Client: A histidine on a loop sits in the middle of this site. The target is a helix-hairpin-helix domain-containing protein from the FCB group, and the binder is a nanobody.

Target: MEVLMKRWNFVGCAVMALLWVSCATLSQLEAKRIDINTASRSQLETLPGIGPAVAQRIIEGRPYHNVKGLLNIKGIDMQRLKAIEPYITVVE

Starting binder: QVQLQESGGGLVQAGGSLRLSCAASGNTANIKSVGWYRQAPGKEREFVAGIGTRFTYYADSVKGRFTISRDNAKNTVYLQMNSLKPEDTAVYYCAAIDLVRRKKYWGQGTQVTVSS

Predicted complex (target, then binder):
């Protein structure tokens, strides 16, 4: 039992490390939310419906304590905020 | 570096009012935004109200009842809480954002208790 756990751990660690590097990279890209206080304009432009002008206005309105602060930005209404909300964060 | 101190909490009956204060001291030159948060027992901390350089904004649950304001001469941010409900019972915290250092500072909190 211990020998099988050790062998599984060694094989699992190598496979998990390779998969983890690839999986962690993909997961971090897909799960990594854009911090509206620090993201570059080009990162903000990846958000649905956020073009260069709106992205610049987001930057000019920094800092934010909550994503609801974005409702003060011309070009972001409640529907737009709900659409981008899964992809953004305010890091605490 | 930056120290925040909340005050003005206490016990109040439903429908009443309280004004919380958040006094900032230390190296406050880079503090452009202050927010109020609250944490009820057994719940996660939630955003209440924020004030930046150009605008204020509120959680839906408090909009129309709470008003955030600032006195720059005193380095103090206020939260005026009107029409208080038992659901507003929580520890209230202020926080400040320093964009240059990319750091958030927290106060120690002040208890607000709204009795029915």
């Amino acid at each position: 039992m211990e020998v099988l756990m050790k062998r599984w751990n060694f094989v699992g660690c190598a496979v998990m490390a390779l998969l983890w590097v690839s999986c962690a990279t993909l997961s971090q890209l897909e799960a990594k939310r854009i911090d509206i206080n620090t993201a570059s304009r080009s990162q903000l432009e990846t958000l649905p419906g956020i073009g260069p002008a709106v992205a610049q206005r987001i930057i000019e309105g920094r800092p934010y304590h909550n994503v609801k602060g974005l409702l003060n930005i011309k070009g972001i209404d409640m529907q737009r905020l709900k659409a981008i909300e899964p992809y953004i964060t305010v890091v605490e | 570096q930056v120290q925040l101190q909340e005050s003005g909490g206490g016990l109040v009956q439903a429908g009443g009012s309280l004004r919380l204060s958040c006094a900032a001291s230390g190296n406050t030159a880079n503090i452009k935004s202050v927010g109020w948060y609250r944490q009820a027992p057994g719940k996660e901390r939630e955003f209440v109200a924020g004030i930046g350089t150009r605008f204020t904004y509120y959680a839906d649950s408090v909009k129309g009842r709470f008003t955030i304001s600032r006195d720059n001469a005193k380095n103090t941010v206020y939260l005026q809480m009107n029409s208080l409900k038992p659901e507003d019972t929580a520890v209230y915290y202020c926080a400040a954002i320093d964009l240059v250092r990319r750091k958030k500072y927290w106060g120690q909190g002040t208890q607000v208790t709204v009795s029915s």

How do they meet?

Consultant: That is target His65, numbering sequentially along each chain rather than by an antibody scheme. Binder Ser33, Val34, Gly35, Tyr37 and Tyr57 hydrogen-bond to it, while Phe47 and Ile97 rest against it. All structures and binding effects here are inferred by computation, not observed.

Client: After p.Phe55Leu and p.Tyr57Gln, how well does this binder bind?

Consultant: Probably less well, so the start remains the incumbent. In CDR2, Phe55 lies against target Gly61, Tyr64, Gly69 and Asn72, while Tyr57 bonds to the target's His65 backbone and covers Asn66, Lys68 and Gly69. Without both rings, no reliable binding position emerges, and either loss could be responsible.

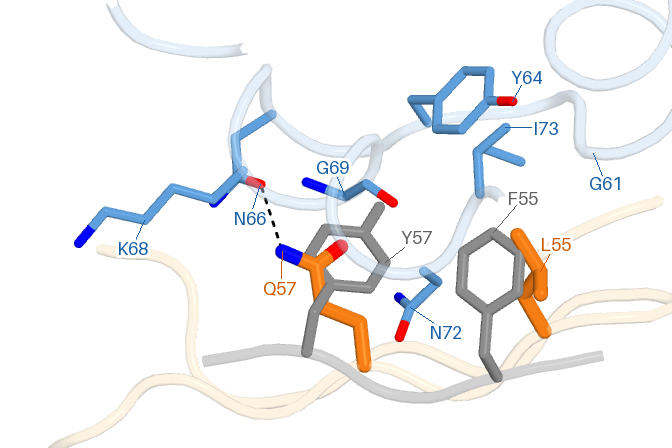
Substitutions p.Phe55Leu and p.Tyr57Gln, old side chains gray and new orange, with target Tyr64, Asn66, Lys68 and Asn72 in blue. Throughout, dashed lines are the polar contacts of just the one model drawn; the discussion ignores those that don't recur across predictions.

Client: Would I regret ordering p.Phe55Ser with p.Ala59Asp?

Consultant: Not really; predicted binding is about unchanged, and the incumbent stays. Ser55 keeps only target Asn72, Asp59 grazes target Lys68 as alanine does, and binder Lys32 leaves target Pro63. The phenyl ring appears dispensable.

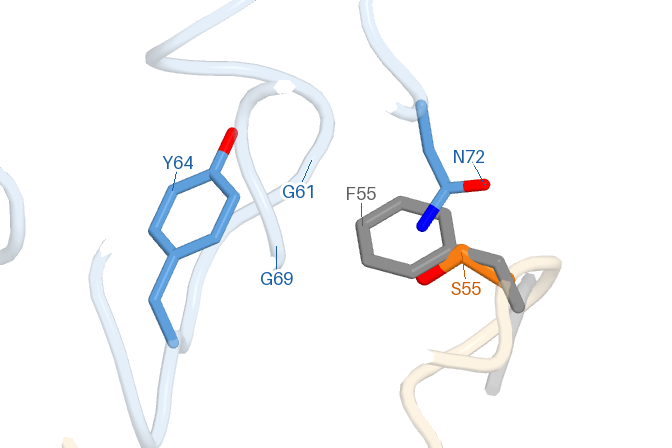
Substitution p.Phe55Ser beside target Gly61, Tyr64, Gly69 and Asn72.

Client: Would p.Lys32Thr with p.Gly35Val make a stronger or weaker candidate?

Consultant: Much weaker, the predictions suggest. In CDR1, Lys32 touches target Pro63 and the Gly35 backbone bonds to target His65, but the variant cannot be placed reliably. Valine may crowd the histidine, although neither substitution is tested alone.

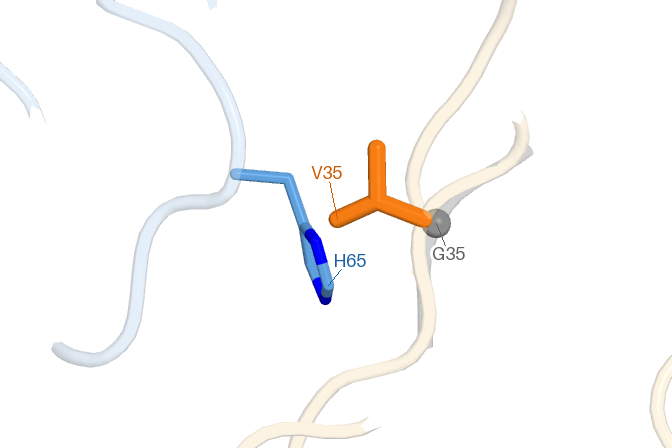
Substitution p.Gly35Val, overlaid on the earlier pose, with target His65.

Client: Would p.Phe55Gly be worth keeping?

Consultant: Yes, predicted binding improves greatly, and this becomes the incumbent. Gly55 gives up the ring's packing and only brushes target Asn72. However, binder Thr53 now bonds to the backbone of target Gly61, binder Arg54 leans on that glycine, and binder Tyr57 settles against target His65. Glycine's small size and backbone freedom may let CDR2 fit more closely.

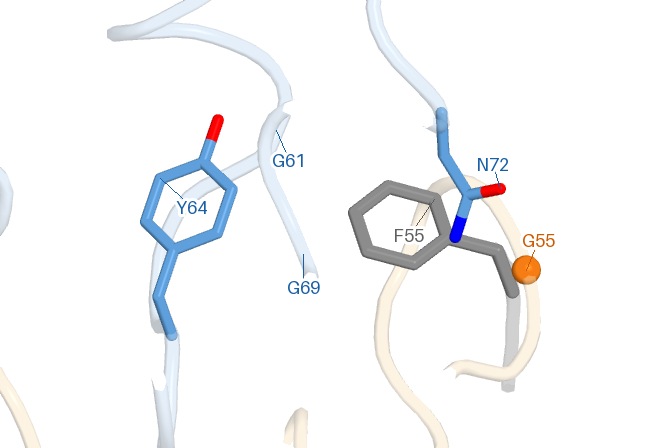
Substitution p.Phe55Gly beside target Gly61, Tyr64, Gly69 and Asn72.

Client: How do p.Thr53Val and p.Ala59Met alter the interaction?

Consultant: The modelled interaction is enhanced, and both carry forward. Val53 trades the hydrogen bond to target Gly61 for nonpolar packing, and the longer Met59 reaches target Lys68. Binder Arg54 gains target Asn72 while losing Gly61 and a bond to the Glu60 backbone; binder Lys32 loses target Pro63. Either substitution could supply the benefit.

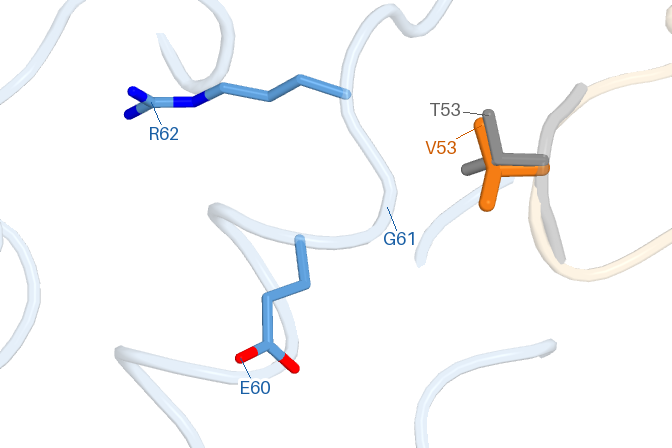
Substitution p.Thr53Val beside target Glu60, Gly61 and Arg62.

Client: How well does it bind after p.Leu99His?

Consultant: Probably far less well. Leu99 in CDR3 rests on target Arg62 and Pro63, and with histidine no dependable complex is predicted. A flat, polar ring presumably suits the proline and the arginine's hydrocarbon stem less than leucine does.

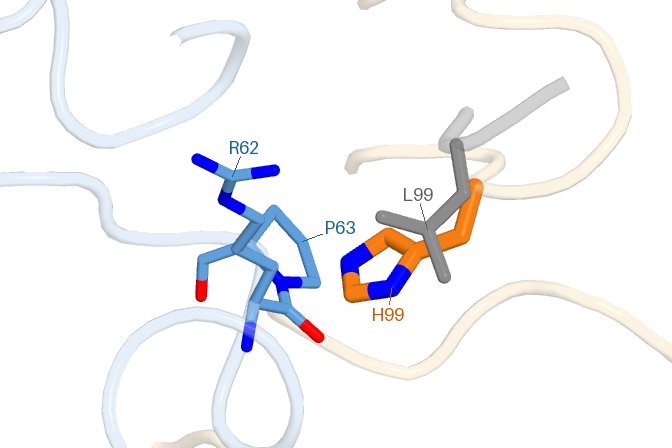
Substitution p.Leu99His, overlaid on the earlier pose, with target Arg62 and Pro63.

Client: Is p.Arg54Asp something I'd regret ordering?

Consultant: Probably; predicted binding gets much worse. Binder Arg54 forms a salt bridge with target Glu60 and lies along Asn72 and Ile73. Aspartate is shorter and would face the glutamate with a like charge, which may explain why the variant finds no convincing position.

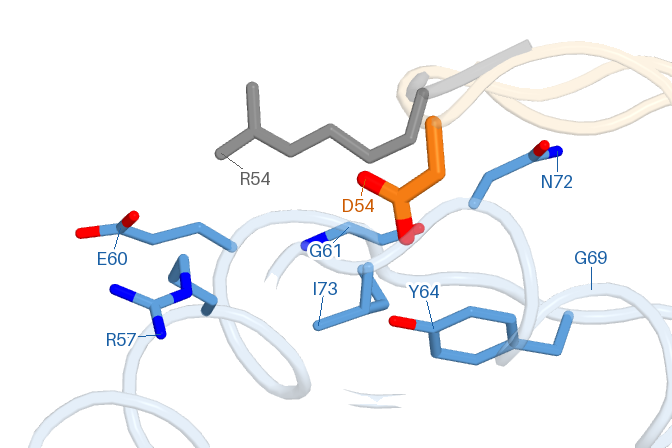
Substitution p.Arg54Asp, overlaid on the earlier pose, with target Glu60, Asn72 and Ile73.

Client: Is the variant with p.Thr56Asn and p.Leu99Lys stronger or weaker?

Consultant: Far weaker, by prediction. The incumbent's Thr56 backbone bonds to target Asn72, and its Leu99 covers target Arg62 and Pro63; the variant's placement is uncertain. Lysine might be repelled by that arginine, but Asn56 could also contribute.

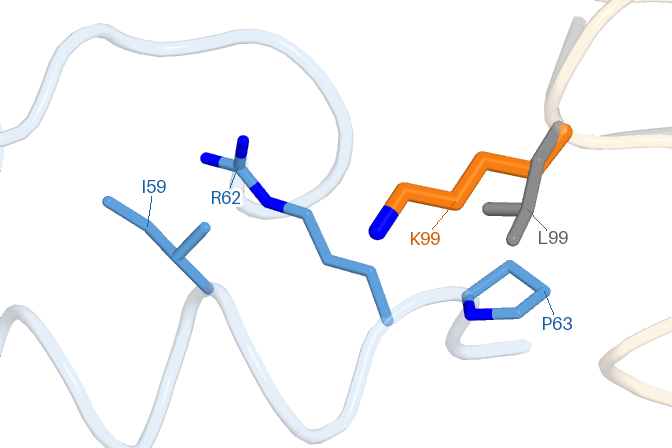
Substitution p.Leu99Lys, overlaid on the earlier pose, with target Ile59, Arg62 and Pro63.

Client: Would p.Val34Leu be worth adopting?

Consultant: Not especially; computed binding barely changes, so valine stays. Either residue only skims target His65, so the extra carbon seems to add little. Elsewhere, binder Met59 loses target Lys68.

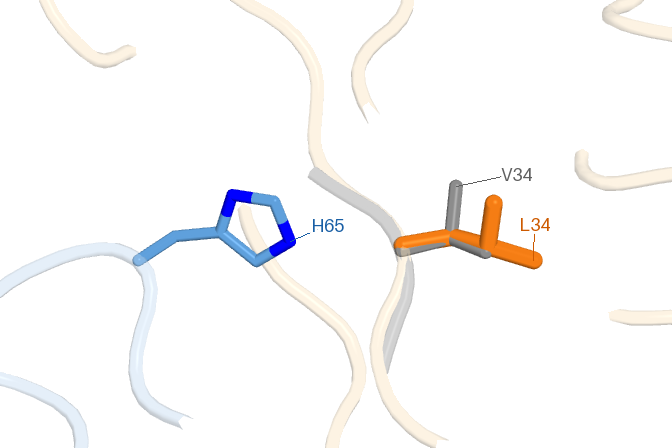
Substitution p.Val34Leu beside target His65.

Client: What do p.Tyr58Phe and p.Ile97Ser do to the interaction?

Consultant: The predicted interaction is greatly diminished, and the binder sits differently. Ile97 in CDR3 presses on target Pro63 and His65, whereas Ser97 bonds to the backbone of target Thr46. Binder position 58 goes from grazing target Lys68 to grazing Asp77 and Arg80. Losing isoleucine's hydrophobic bulk is a plausible cause, though this pair cannot prove it.

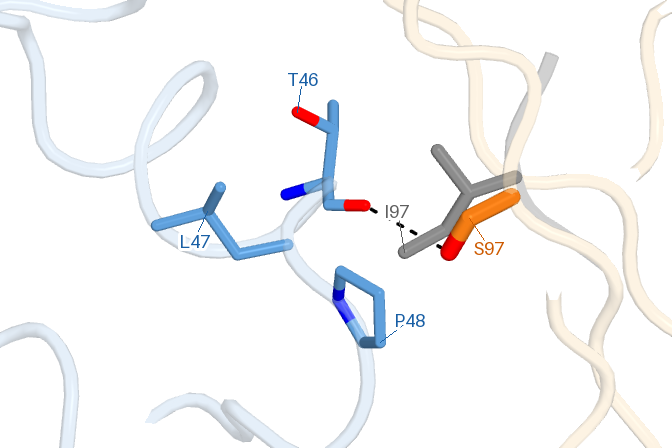
Substitution p.Ile97Ser, with the old binder overlaid on the new pose, near target Thr46, Leu47 and Pro48.

Client: After p.Met59Ala and p.Ala96Ser, how well does it bind?

Consultant: Better, the predictions say, and this variant becomes the incumbent. Restoring Ala59 reduces the packing on target Lys68 to a light touch, and Ser96 in CDR3, like alanine, hardly meets target His65. These contacts don't explain the gain, and neither substitution can be credited alone.

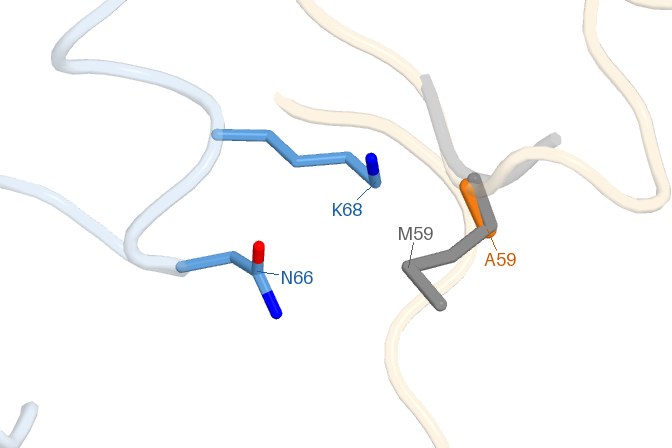
Substitution p.Met59Ala beside target Asn66 and Lys68.

Client: Would I regret p.Lys32Arg?

Consultant: Not really; expected binding is about the same, and lysine stays. Both side chains are long and positive, and both make only glancing contact with target Pro63.

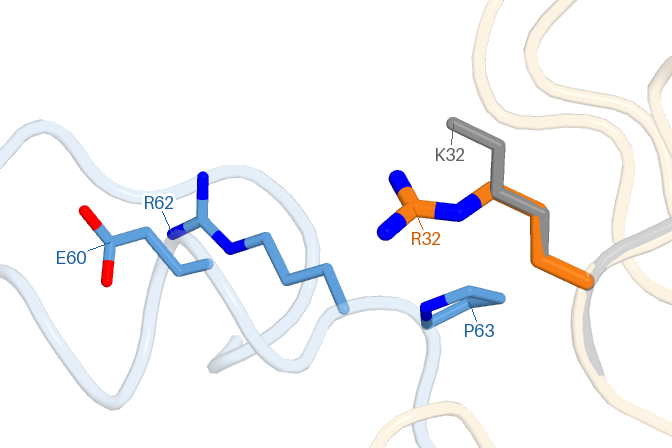
Substitution p.Lys32Arg beside target Glu60, Arg62 and Pro63.

Client: Does p.Lys104Arg give a stronger or weaker candidate?

Consultant: Neither; it is predicted to be equivalent, so the incumbent stands. Arg104 in CDR3 keeps lysine's contact with target Glu92 and adds a hydrogen bond to the target's Val91 backbone. That bond may merely replace one with water.

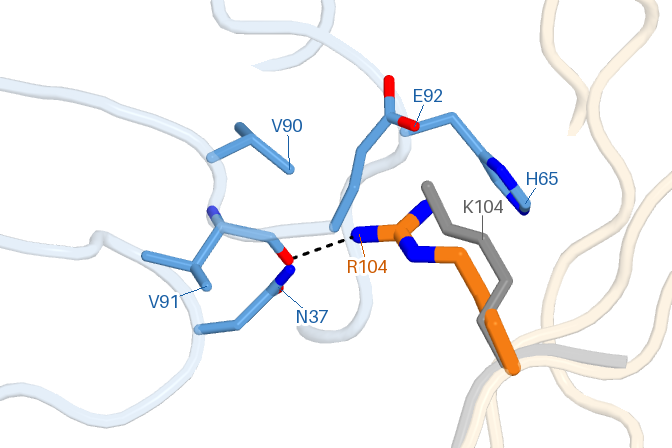
Substitution p.Lys104Arg beside target Val90, Val91 and Glu92.

Client: Would p.Val53Ile with p.Leu99Asn be worth keeping?

Consultant: No, predicted binding declines sharply. Val53 sits against target Gly61, and Leu99 against target Asn37, Arg62 and Pro63; the variant has no trustworthy placement. Isoleucine could crowd the first spot, or polar asparagine could be a poor match for the second.

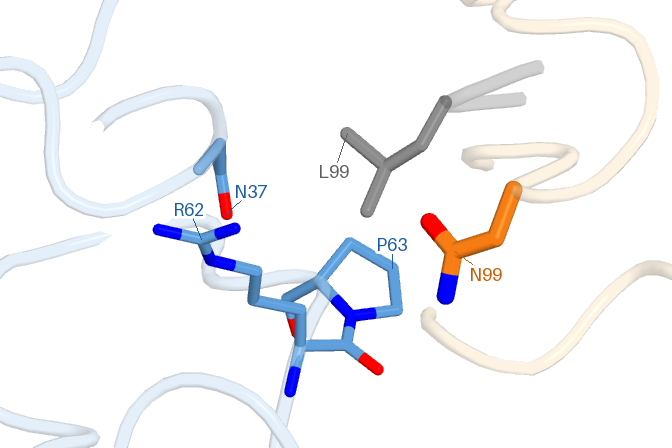
Substitution p.Leu99Asn, overlaid on the earlier pose, with target Asn37, Arg62 and Pro63.

Client: How does p.Tyr58Phe alone alter the interaction?

Consultant: It leaves predicted binding essentially unaltered, and tyrosine stays. Either ring just brushes target Lys68, although binder Ser33 loses backbone-mediated bonds with target Pro63 and His65. This points to p.Ile97Ser as the trouble in the earlier pair, albeit on a slightly different background.

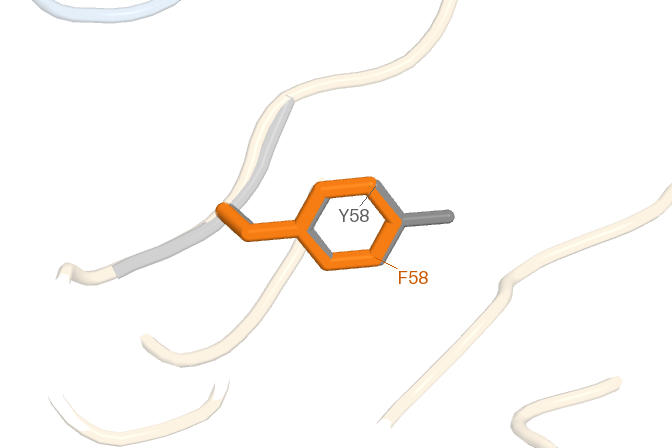
Substitution p.Tyr58Phe, with no target residue near enough to draw.

Client: How well does it bind with p.Ser33Pro and p.Leu99Ile?

Consultant: Probably far less well, with no clear complex predicted. Ser33 hydrogen-bonds to target Pro63 and His65, and proline has neither a hydroxyl nor a backbone NH. Isoleucine branches earlier than leucine and may fit target Asn37, Arg62 and Pro63 poorly. Either could matter.

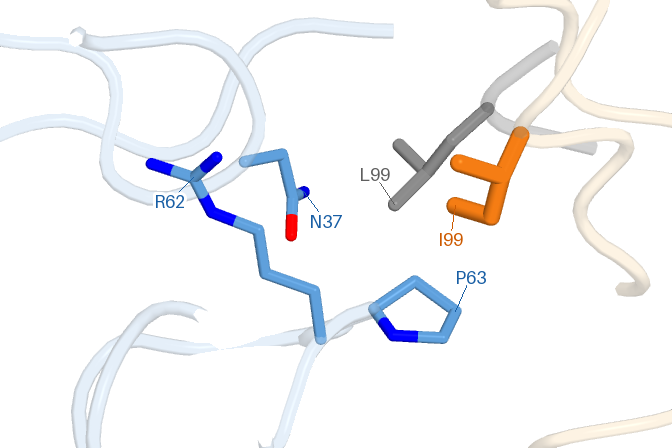
Substitution p.Leu99Ile, overlaid on the earlier pose, with target Asn37, Arg62 and Pro63.

Client: Is p.Gly35Gln an order I'd regret?

Consultant: Probably; computed binding gets much worse, and no settled arrangement emerges. Gly35 bonds to target His65 through its backbone, an approach that likely leaves no room for a side chain. That also fits the earlier valine variant.

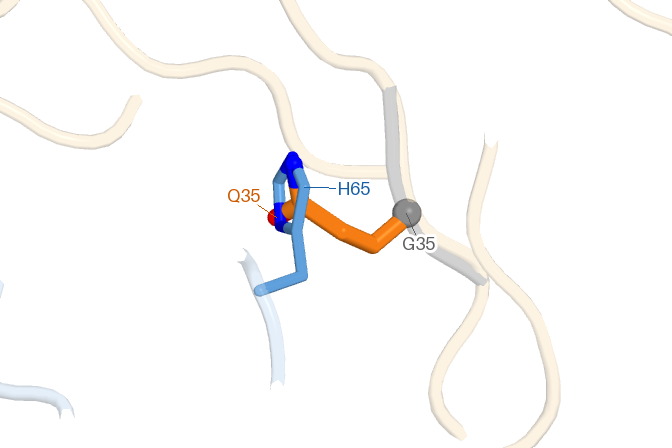
Substitution p.Gly35Gln, overlaid on the earlier pose, with target His65.

Client: Would p.Ser33Met with p.Leu99Ile be stronger or weaker?

Consultant: Much weaker, it seems from the predictions, which cannot place it reliably. Methionine is bulkier than serine and lacks its hydroxyl for bonding around target Pro63 and His65. Since Ile99 again replaces the leucine beside target Arg62, the blame cannot be divided.

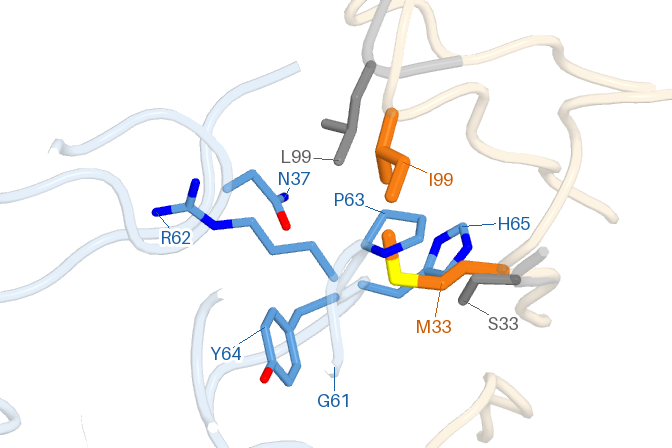
Substitutions p.Ser33Met and p.Leu99Ile, overlaid on the earlier pose, with target Asn37, Arg62, Pro63 and His65.

Client: If p.Val53Pro and p.Tyr57His were adopted, would they be worth keeping?

Consultant: No, modelled binding declines steeply, leaving the binder's position in doubt. Proline may distort CDR2 where Val53 meets target Gly61. Histidine may be too short to match Tyr57's bond to the target's His65 backbone and its cover of Asn66, Lys68 and Gly69. Their separate effects are unknown.

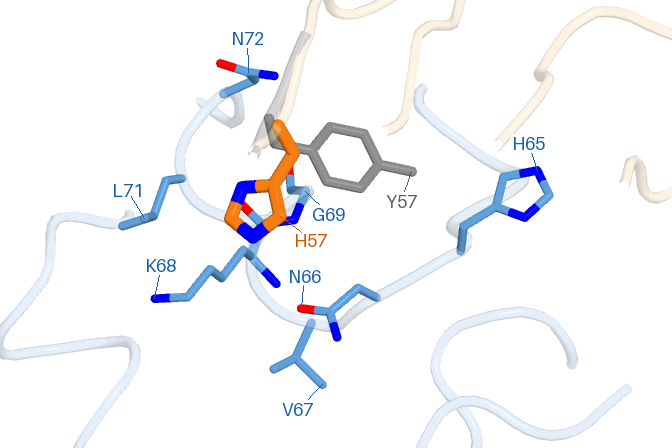
Substitution p.Tyr57His, overlaid on the earlier pose, with target His65, Asn66, Lys68 and Gly69.

Client: Which design comes out best overall?

Consultant: The one carrying p.Thr53Val, p.Phe55Gly and p.Ala96Ser, with position 59 back at alanine. It is predicted to bind far better than the start, through a confidently modelled interface.

Final binder: QVQLQESGGGLVQAGGSLRLSCAASGNTANIKSVGWYRQAPGKEREFVAGIGVRGTYYADSVKGRFTISRDNAKNTVYLQMNSLKPEDTAVYYCASIDLVRRKKYWGQGTQVTVSS

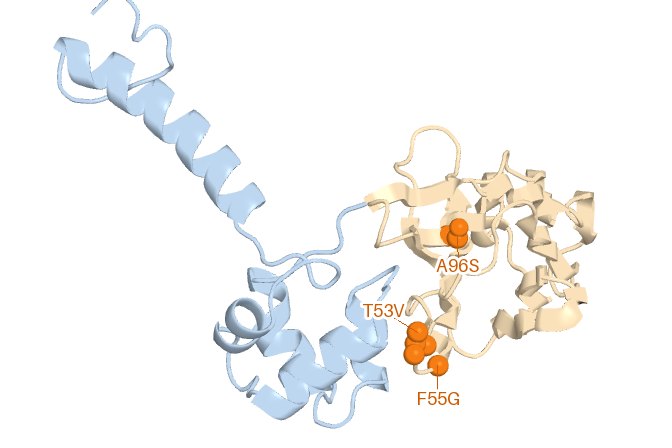
The final complex, target pale blue and binder pale orange, with side chains that differ from the start as orange spheres.

Client: So what does this target want from a binder?

Consultant: The predictions favor a close fit around target His65: small, hydrogen-bonding Ser33, bare Gly35, and aromatic Tyr37, Phe47 and Tyr57 on the binder. They favor hydrophobic Ile97 and Leu99 over target Pro63. In CDR2, they favor flexible Gly55 and positive Arg54 facing target Glu60, with Val53 against target Gly61 and the Thr56 backbone bonded to target Asn72. Binder Asp60 pairs with target Lys68, though it, like Tyr37 and Phe47, is never varied. Conservative substitutions at binder positions 32, 34, 58 and 104 make little predicted difference.

The clearest things to avoid on the binder are bulk at 35, negative charge at 54 and a polar replacement for Leu99. Replacing Ser33, Tyr57 or Ile97 also looks unfavorable, though that evidence comes only from paired substitutions.